# A minibinder on the surface of a DUF6876 protein

The surface covered by this binder belongs to a DUF6876 domain-containing protein from Acaryochloris thomasi RCC1774. It centers on a helix with exposed tryptophan, leucine and threonine side chains, bordered by loops and strands.

Target sequence: MKPKELEQRLRQFQPSPTRHRHFTGLLYTDGILYIIEKLEIEWLVLAIATHQKGTSITASKELQQFQCWKFHNGSTPVLFCYRDRLNTSPEFGRQVRATAFPLPELELFVVEGCLMLPSEYEGS

The 77-residue starting binder has an N-terminal loop and three helices: QEAAKGYSIEEDNPEYREEQMQFLIDAILEEIEERYERKGRDVDEDELREYVEKALKKFLDNGDYEALFAFIKVLAQ

Modelled complex:
């Protein structure tokens, strides 16, 4: 599937009450299940889940309510966490290894312990 | 074009980092042990825990979640 077609497919997911449980305890939506099964990038879900137990997040009520995660697949792949969608300054981030990623970037939200696509978020 | 900006990725409290690590180790072990039980395999829990702990430290230090995930899949088959 081409990147533009994939991006279009991801935007077709809609808000839903359905929740799946990752073995790390992180909840996730049907859109994330699609990412895991079709794109075979569960390592990214694992990375985000690992950070949920870090002090930066566990000490912040704001981040526990909403996180915006952005993965950039450039020459130096980087994973950032932001407190909102404005994305002006990350709360933290780190370089990660990504040998094959089907998109130039990917934005995901964690909303009260549930990982989801932006198209699945009902927030104002 | 923009790789990274000034930010902190370090844990300020070693005790919280250790608790985070042990929680994740427990989650991984539970997943592997559940799969082994379904297959009727024996598990040396102490040996498995030590092995997983070493891998977690190695891969997390390097930001290599691809390798960490692949490691988990091999253990759980």
């Amino acid at each position: 599937m081409k990147p533009k077609e994939l991006e279009q497919r991801l935007r077709q997911f809609q808000p839903s009450p359905t929740r799946h449980r990752h073995f790390t305890g992180l909840l996730y939506t049907d859109g994330i299940l699609y990412i895991i099964e079709k794109l075979e990038i569960e390592w990214l879900v694992l990375a985000i889940a690992t950070h949920q137990k870090g002090t930066s997040i566990t000490a912040s009520k704001e981040l526990q309510q909403f996180q915006c995660w952005k993965f950039h697949n450039g020459s130096t792949p980087v994973l950032f966490c932001y407190r909102d969608r404005l994305n002006t300054s990350p709360e933290f981030g780190r370089q990660v290894r990504a040998t094959a990623f089907p998109l130039p970037e990917l934005e995901l939200f964690v909303v009260e312990g549930c990982l989801m696509l932006p198209s699945e978020y009902e927030g104002s | 074009q923009e790789a990274a900006k000034g930010y902190s990725i370090e844990e300020d409290n070693p005790e919280y980092r250790e608790e985070q690590m042990q929680f994740l180790i427990d989650a991984i072990l539970e997943e592997i042990e559940e799969r082994y039980e379904r297959k009727g395999r024996d598990v040396d829990e102490d040996e498995l825990r030590e092995y997983v702990e070493k891998a977690l430290k190695k891969f997390l230090d390097n930001g290599d979640y691809e390798a960490l995930f692949a490691f988990i899949k091999v253990l759980a088959q």

All structures and binding outcomes here come from computation rather than experiment. Each variant is built on, and compared with, the best design so far, called the current lead. Substitutions carry forward only where stated.

## Helix 3 and the rim of the site

D64E/L68F is predicted to be a far worse binder than the starting design. Binder D64 forms a salt bridge with target R97, and binder L68 rests on target L46. The variant cannot be placed reliably. Either larger side chain may overcrowd its site.

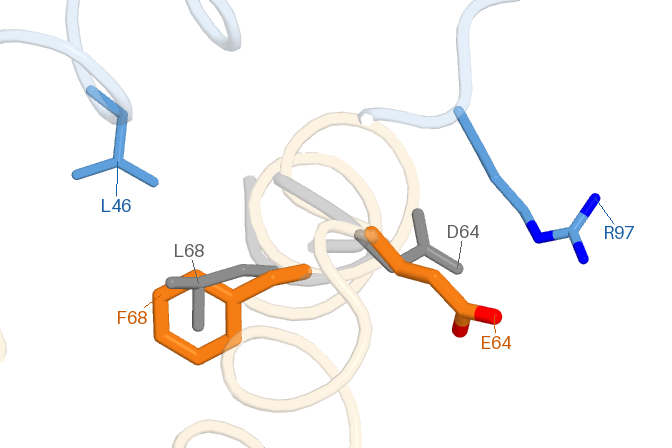
D64E/L68F near target L46 and R97, with old side chains gray, new ones orange and target residues blue. These views use one predicted model apiece and draw its polar contacts as dashes; some don't hold up in repeat predictions, and the text doesn't count them.

Once Y7L/L24Y is made, the modelled interaction is weakened. Binder Y24 keeps leucine's contact with target T50, reaches T24, and hydrogen-bonds to the backbone of A49 and T50. Binder position 7, however, trades packing on target P90 for glancing contacts. The added hydrogen bonds apparently do not repay the pair's costs.

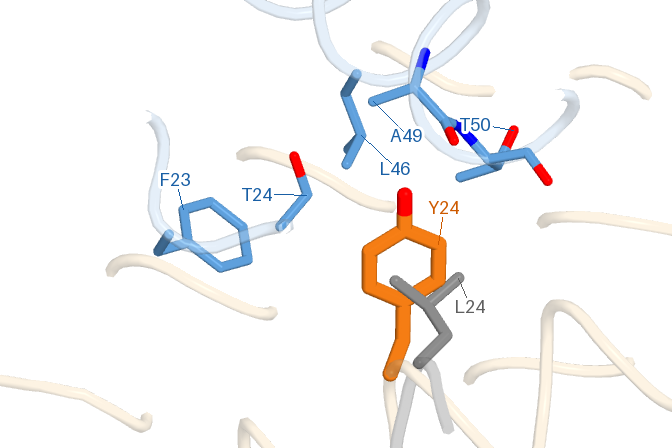
L24Y beside target F23, T24, L46, A49 and T50.

The binder bearing Y7N/L29I/A76F outperforms the current lead in the prediction and replaces it. Binder F76 reaches target F23, where alanine makes no lasting contact, while binder N7 and I29 have no steady partners. The new aromatic pairing is a plausible cause, though it is not tested alone.

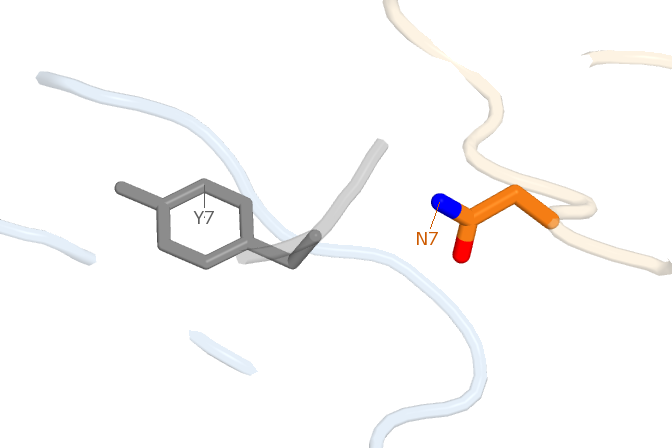
Y7N, with the old binder laid onto the new pose and no target residue close enough to draw.

With I9L/I28V in place, predicted binding is about the same as for the current lead. Either residue at binder position 9 only grazes the target strand around G93, and binder V28 still covers target F23. Binder Y16 loses a hydrogen bond to the target H51 backbone without evident cost.

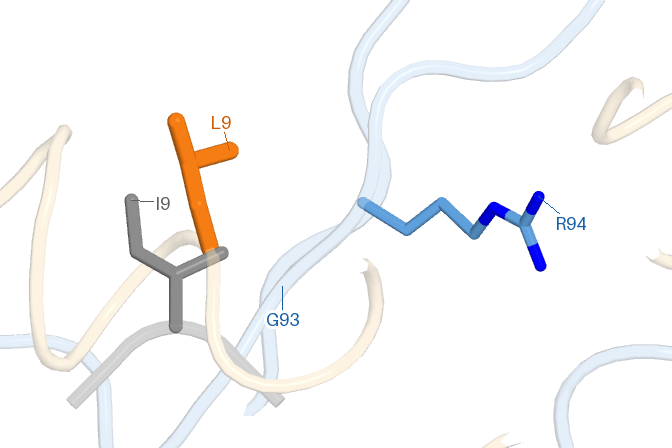
I9L near target G93 and R94, with the old binder laid onto the new pose.

## Along the target's central helix

Applied to the current lead, Y16E/Y65F favors predicted binding, and both substitutions are kept. Binder position 16 leaves target H51 and hydrogen-bonds to the backbone of T55 and S56 and the S56 side chain. A carboxylate suits such a helix start, where backbone amides lack partners. Without its hydroxyl, binder F65 retains target W43, A47 and V96 and adds L46, T50 and H51. Either change could account for the gain.

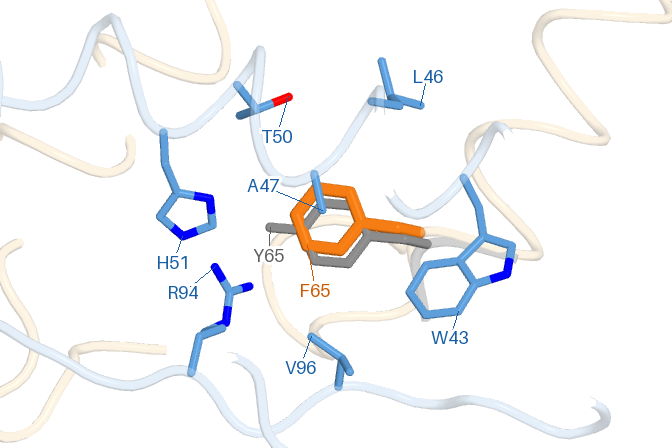
Y65F among target W43, L46, A47, T50, H51, R94 and V96.

A3L/K5Y/Q20G is expected to be a far worse binder. Binder positions 3 and 5 have no steady contacts before or after. Binder Q20 lies against target T50, whereas glycine only brushes K53, and the binder docks differently. Glycine may both remove packing and loosen helix 1.

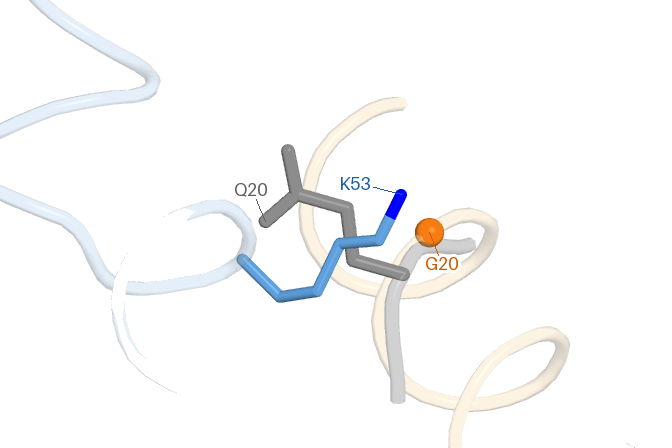
Q20G near target K53, with the old binder laid onto the new pose.

Once L60I/F69L is made, the modelled interaction is essentially preserved. Binder position 60 keeps its backbone hydrogen bond to target R94. Binder L69 meets target E42, W43 and L46 as phenylalanine does, and binder K73 gains a salt bridge to target E42. Position 69 seems not to require a ring.

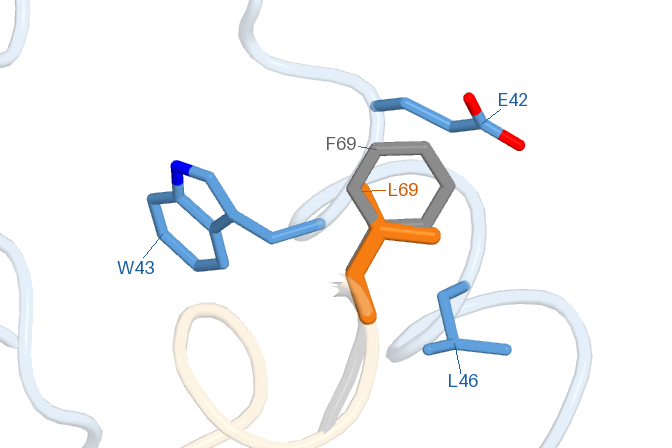
F69L against target E42, W43 and L46.

The binder bearing L24V/E66K falls far below the current lead in predicted binding. Binder V24 still touches target T50. Binder K66 keeps target W43 and a hydrogen bond to T99, but loses glutamate's packing on A98 and T99 and its bond to the T99 backbone. Lysine's side chain cannot accept a hydrogen bond from a backbone amide, which may explain much of the loss.

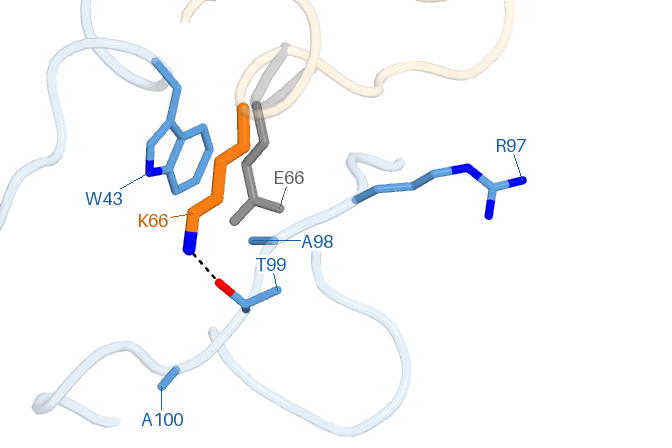
E66K beside target W43 and the loop from R97 to A100.

With E11G/R17E/Q20N in place, computed binding roughly matches that of the current lead. Binder positions 11 and 17 remain without steady partners, and N20 preserves the contact with target T50. Binder E16 gains packing while F65 loses some, changes that may offset each other.

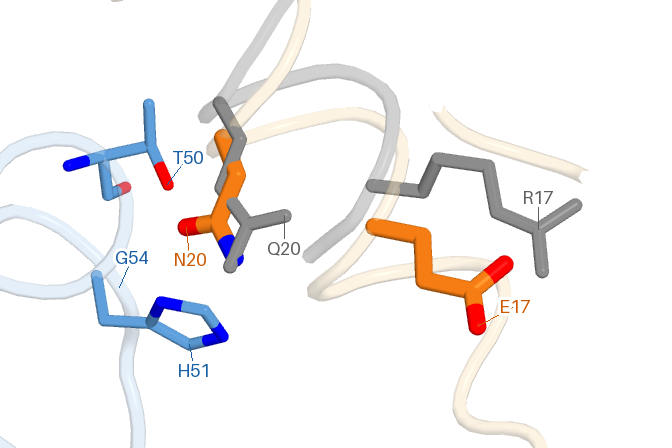
Q20N and R17E near target T50, H51 and G54.

## Helix 1 and the patch around target K53

G6P/F23H is predicted to be a far worse binder. Binder F23 lies against target T24 and K53, and binder G6 skims target P90. No dependable pose emerges for the variant. Histidine may be too polar to cover threonine's methyl group and lysine's hydrocarbon stem, although proline could also distort the loop.

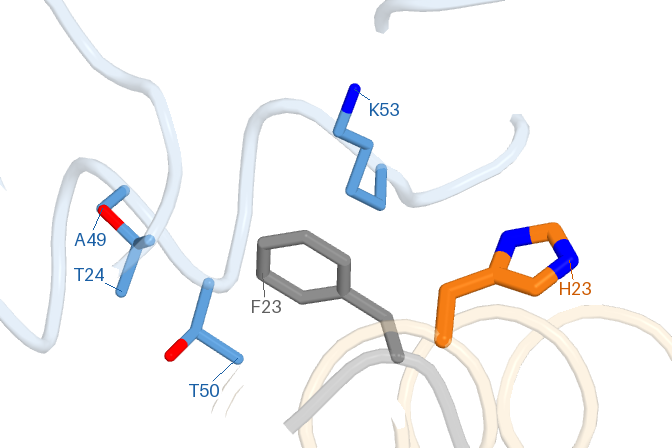
Binder F23H laid onto the earlier pose, near target T24, A49, T50 and K53.

Once E16K/F23M is made, the predicted interaction is severely undermined. Neither new side chain holds a target contact, and the binder adopts another pose. Lysine probably cannot replace the carboxylate at target T55 and S56, and methionine lacks the flat face of binder F23.

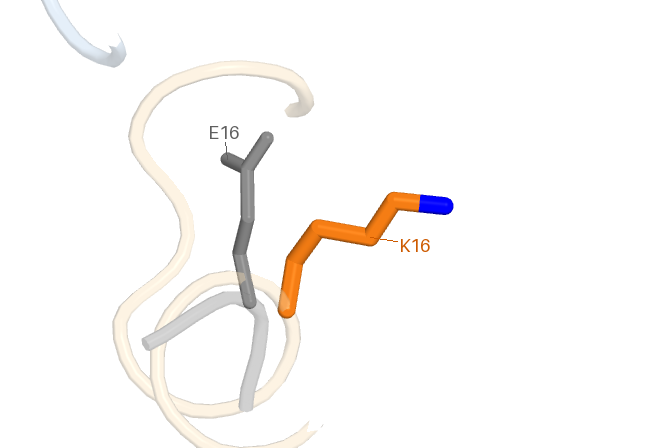
E16K, with the old binder laid onto the new pose and no target residue close enough to draw.

The binder bearing E10K/F23D greatly underperforms the current lead in the model. The pose changes again: binder K10 finds a backbone hydrogen bond with target Q64, while binder D23 loses target T24 and K53. Every replacement of binder F23 accompanies a large loss, suggesting that the ring matters, though it is never changed alone.

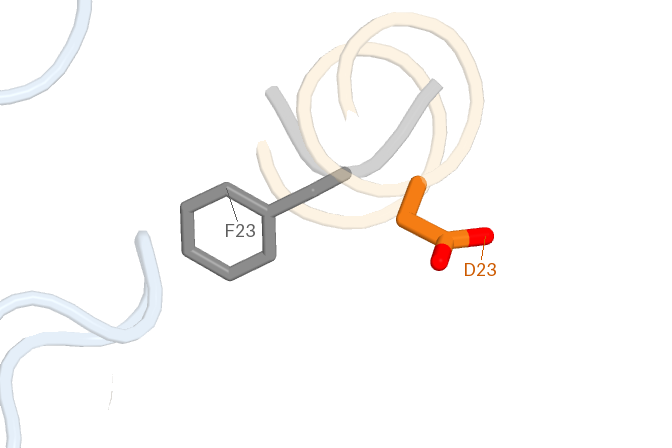
Binder F23D, with the old binder laid onto the new pose and no target residue within drawing range.

## The N-terminal loop and the neighboring helices

With D12I/Q20N in place, predicted binding is stronger, and this variant becomes the current lead. Binder I12 meets target F92, where aspartate has no steady contact, and binder I9 settles onto target V78, F80 and G93. Binder N20 keeps target T50, while F65 and I72 in helix 3 shed some packing. Since Q20N also appears in a neutral variant, hydrophobic contact with the strands is the likelier explanation.

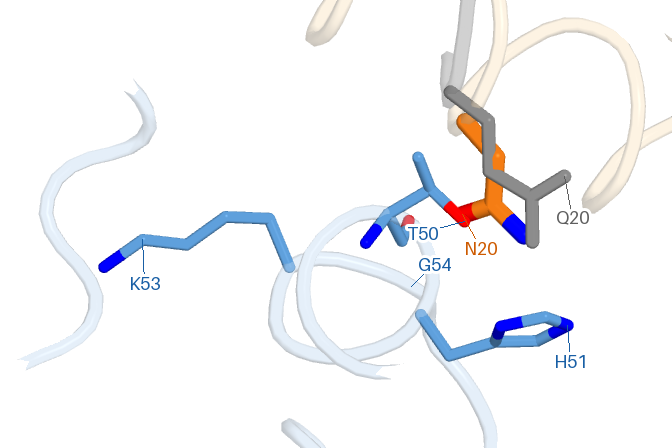
Q20N beside target T50, H51, K53 and G54.

Applied to the current lead, E19P/F69H strongly disfavors predicted binding. Binder position 19 exchanges a hydrogen bond to target T55 for packing on T50 and H51. Binder H69 hydrogen-bonds to target E42 but loses L46. The pose shifts, breaking the backbone pairing of binder E10 with target G93. Proline within a helix and polarity at a hydrophobic contact are both plausible liabilities.

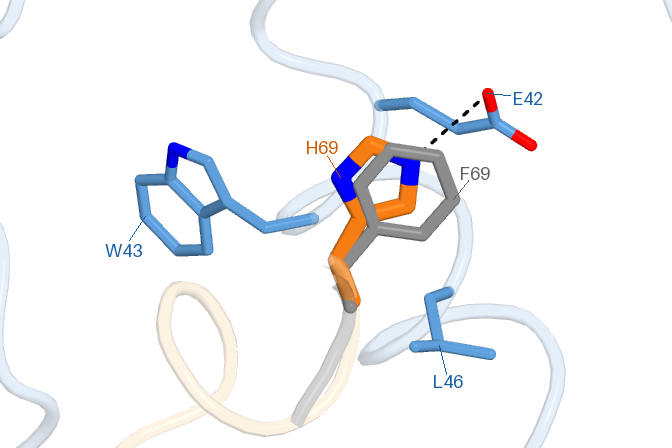
F69H near target E42, W43 and L46.

I9L/E10R/P14E is expected to be a far worse binder. In the current lead, binder I9 sits on target V78, F80 and G93, binder E10 pairs with target G93, and binder P14 has no steady partner. The variant has no reliable pose, so its contacts cannot identify the cause.

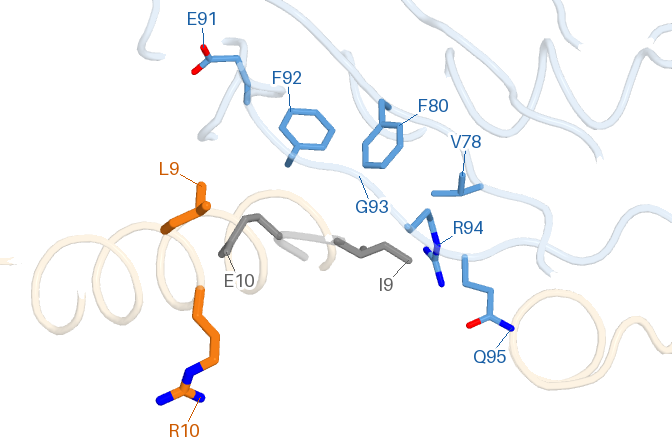
I9L and E10R laid onto the earlier pose, near target V78, F80 and E91 to Q95.

Once E10R/F59K is made, the modelled interaction is strengthened, and both substitutions are kept. Binder R10 retains the backbone pairing with target G93, and binder position 59 has no steady target contact in either form. Elsewhere, binder E11 and D61 engage target R94, and binder I72 regains target L46. The substituted residues' own contacts do not explain the gain.

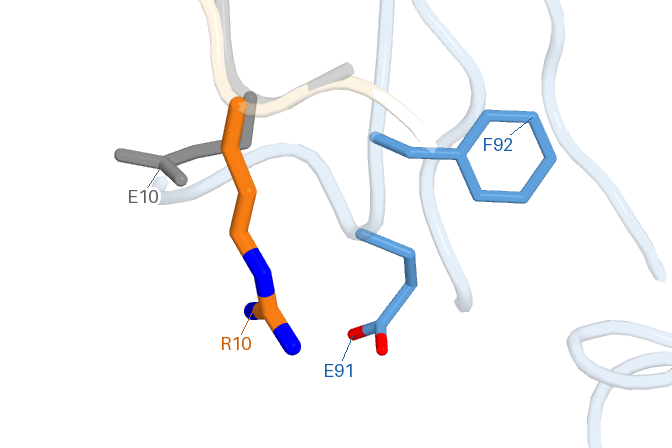
E10R near target E91 and F92.

The binder bearing I9L/V43A falls far short of the current lead in predicted binding. Binder I9 fits against target V78, F80, G93 and R94, whereas binder V43 lies outside the interface. The variant cannot be placed with confidence. Leucine is tolerated when position 9 merely grazes the target, but accompanies large losses once that position is packed. Isoleucine's β-branched shape may therefore matter here, though the accompanying substitutions could contribute.

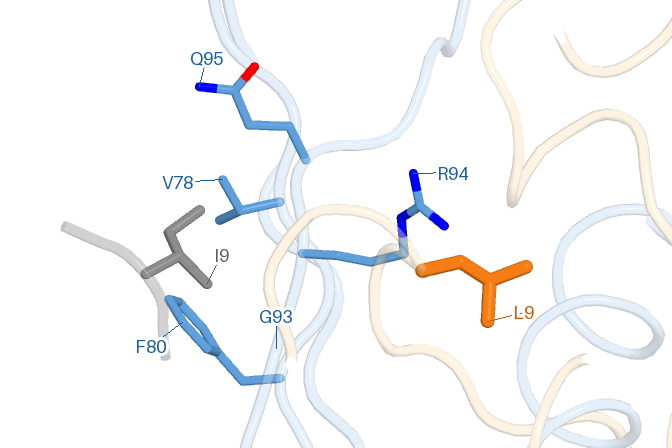
I9L laid onto the earlier pose, near target V78, F80, G93, R94 and Q95.

## The whole interface

The best design carries Y7N/E10R/D12I/Y16E/Q20N/L29I/F59K/Y65F/A76F. It is predicted to bind far better than the start, with a confidently modelled interface.

Its sequence is: QEAAKGNSIREINPEEREENMQFLIDAIIEEIEERYERKGRDVDEDELREYVEKALKKKLDNGDFEALFAFIKVLFQ

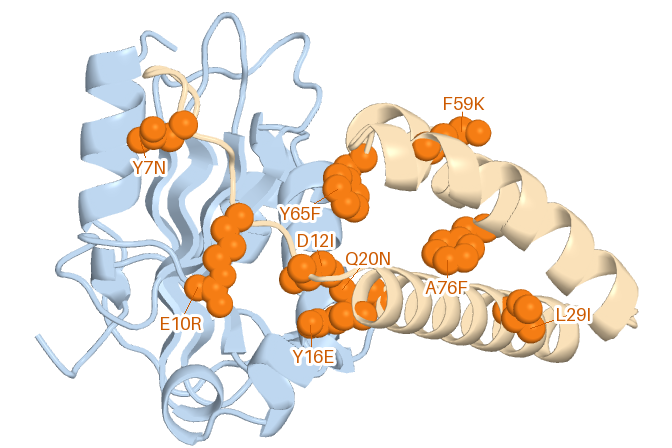
The final complex, with the target pale blue, the binder pale orange and side chains that differ from the start as orange spheres.

The predictions favor a hydrophobic face on helix 3. Binder F65, L68 and either phenylalanine or leucine at 69 cover the target around W43 and L46, while binder I72 and F76 reach target F23. On helix 1, they favor phenylalanine at binder position 23 against target T24 and K53, and an amide side chain at binder position 20 against target T50.

At the edges, binder E16 supplies a carboxylate to target T55 and S56, and binder E66 does the same for target T99. Binder I9 and I12 cover the target strands, supported by backbone pairing with G93.

The changes to avoid, each inferred from combined substitutions, are lysine at binder position 16 or 66, replacement of binder F23, proline at 19, glycine at 20, histidine at 69, joint enlargement of 64 and 68, and leucine at 9 once that position is packed.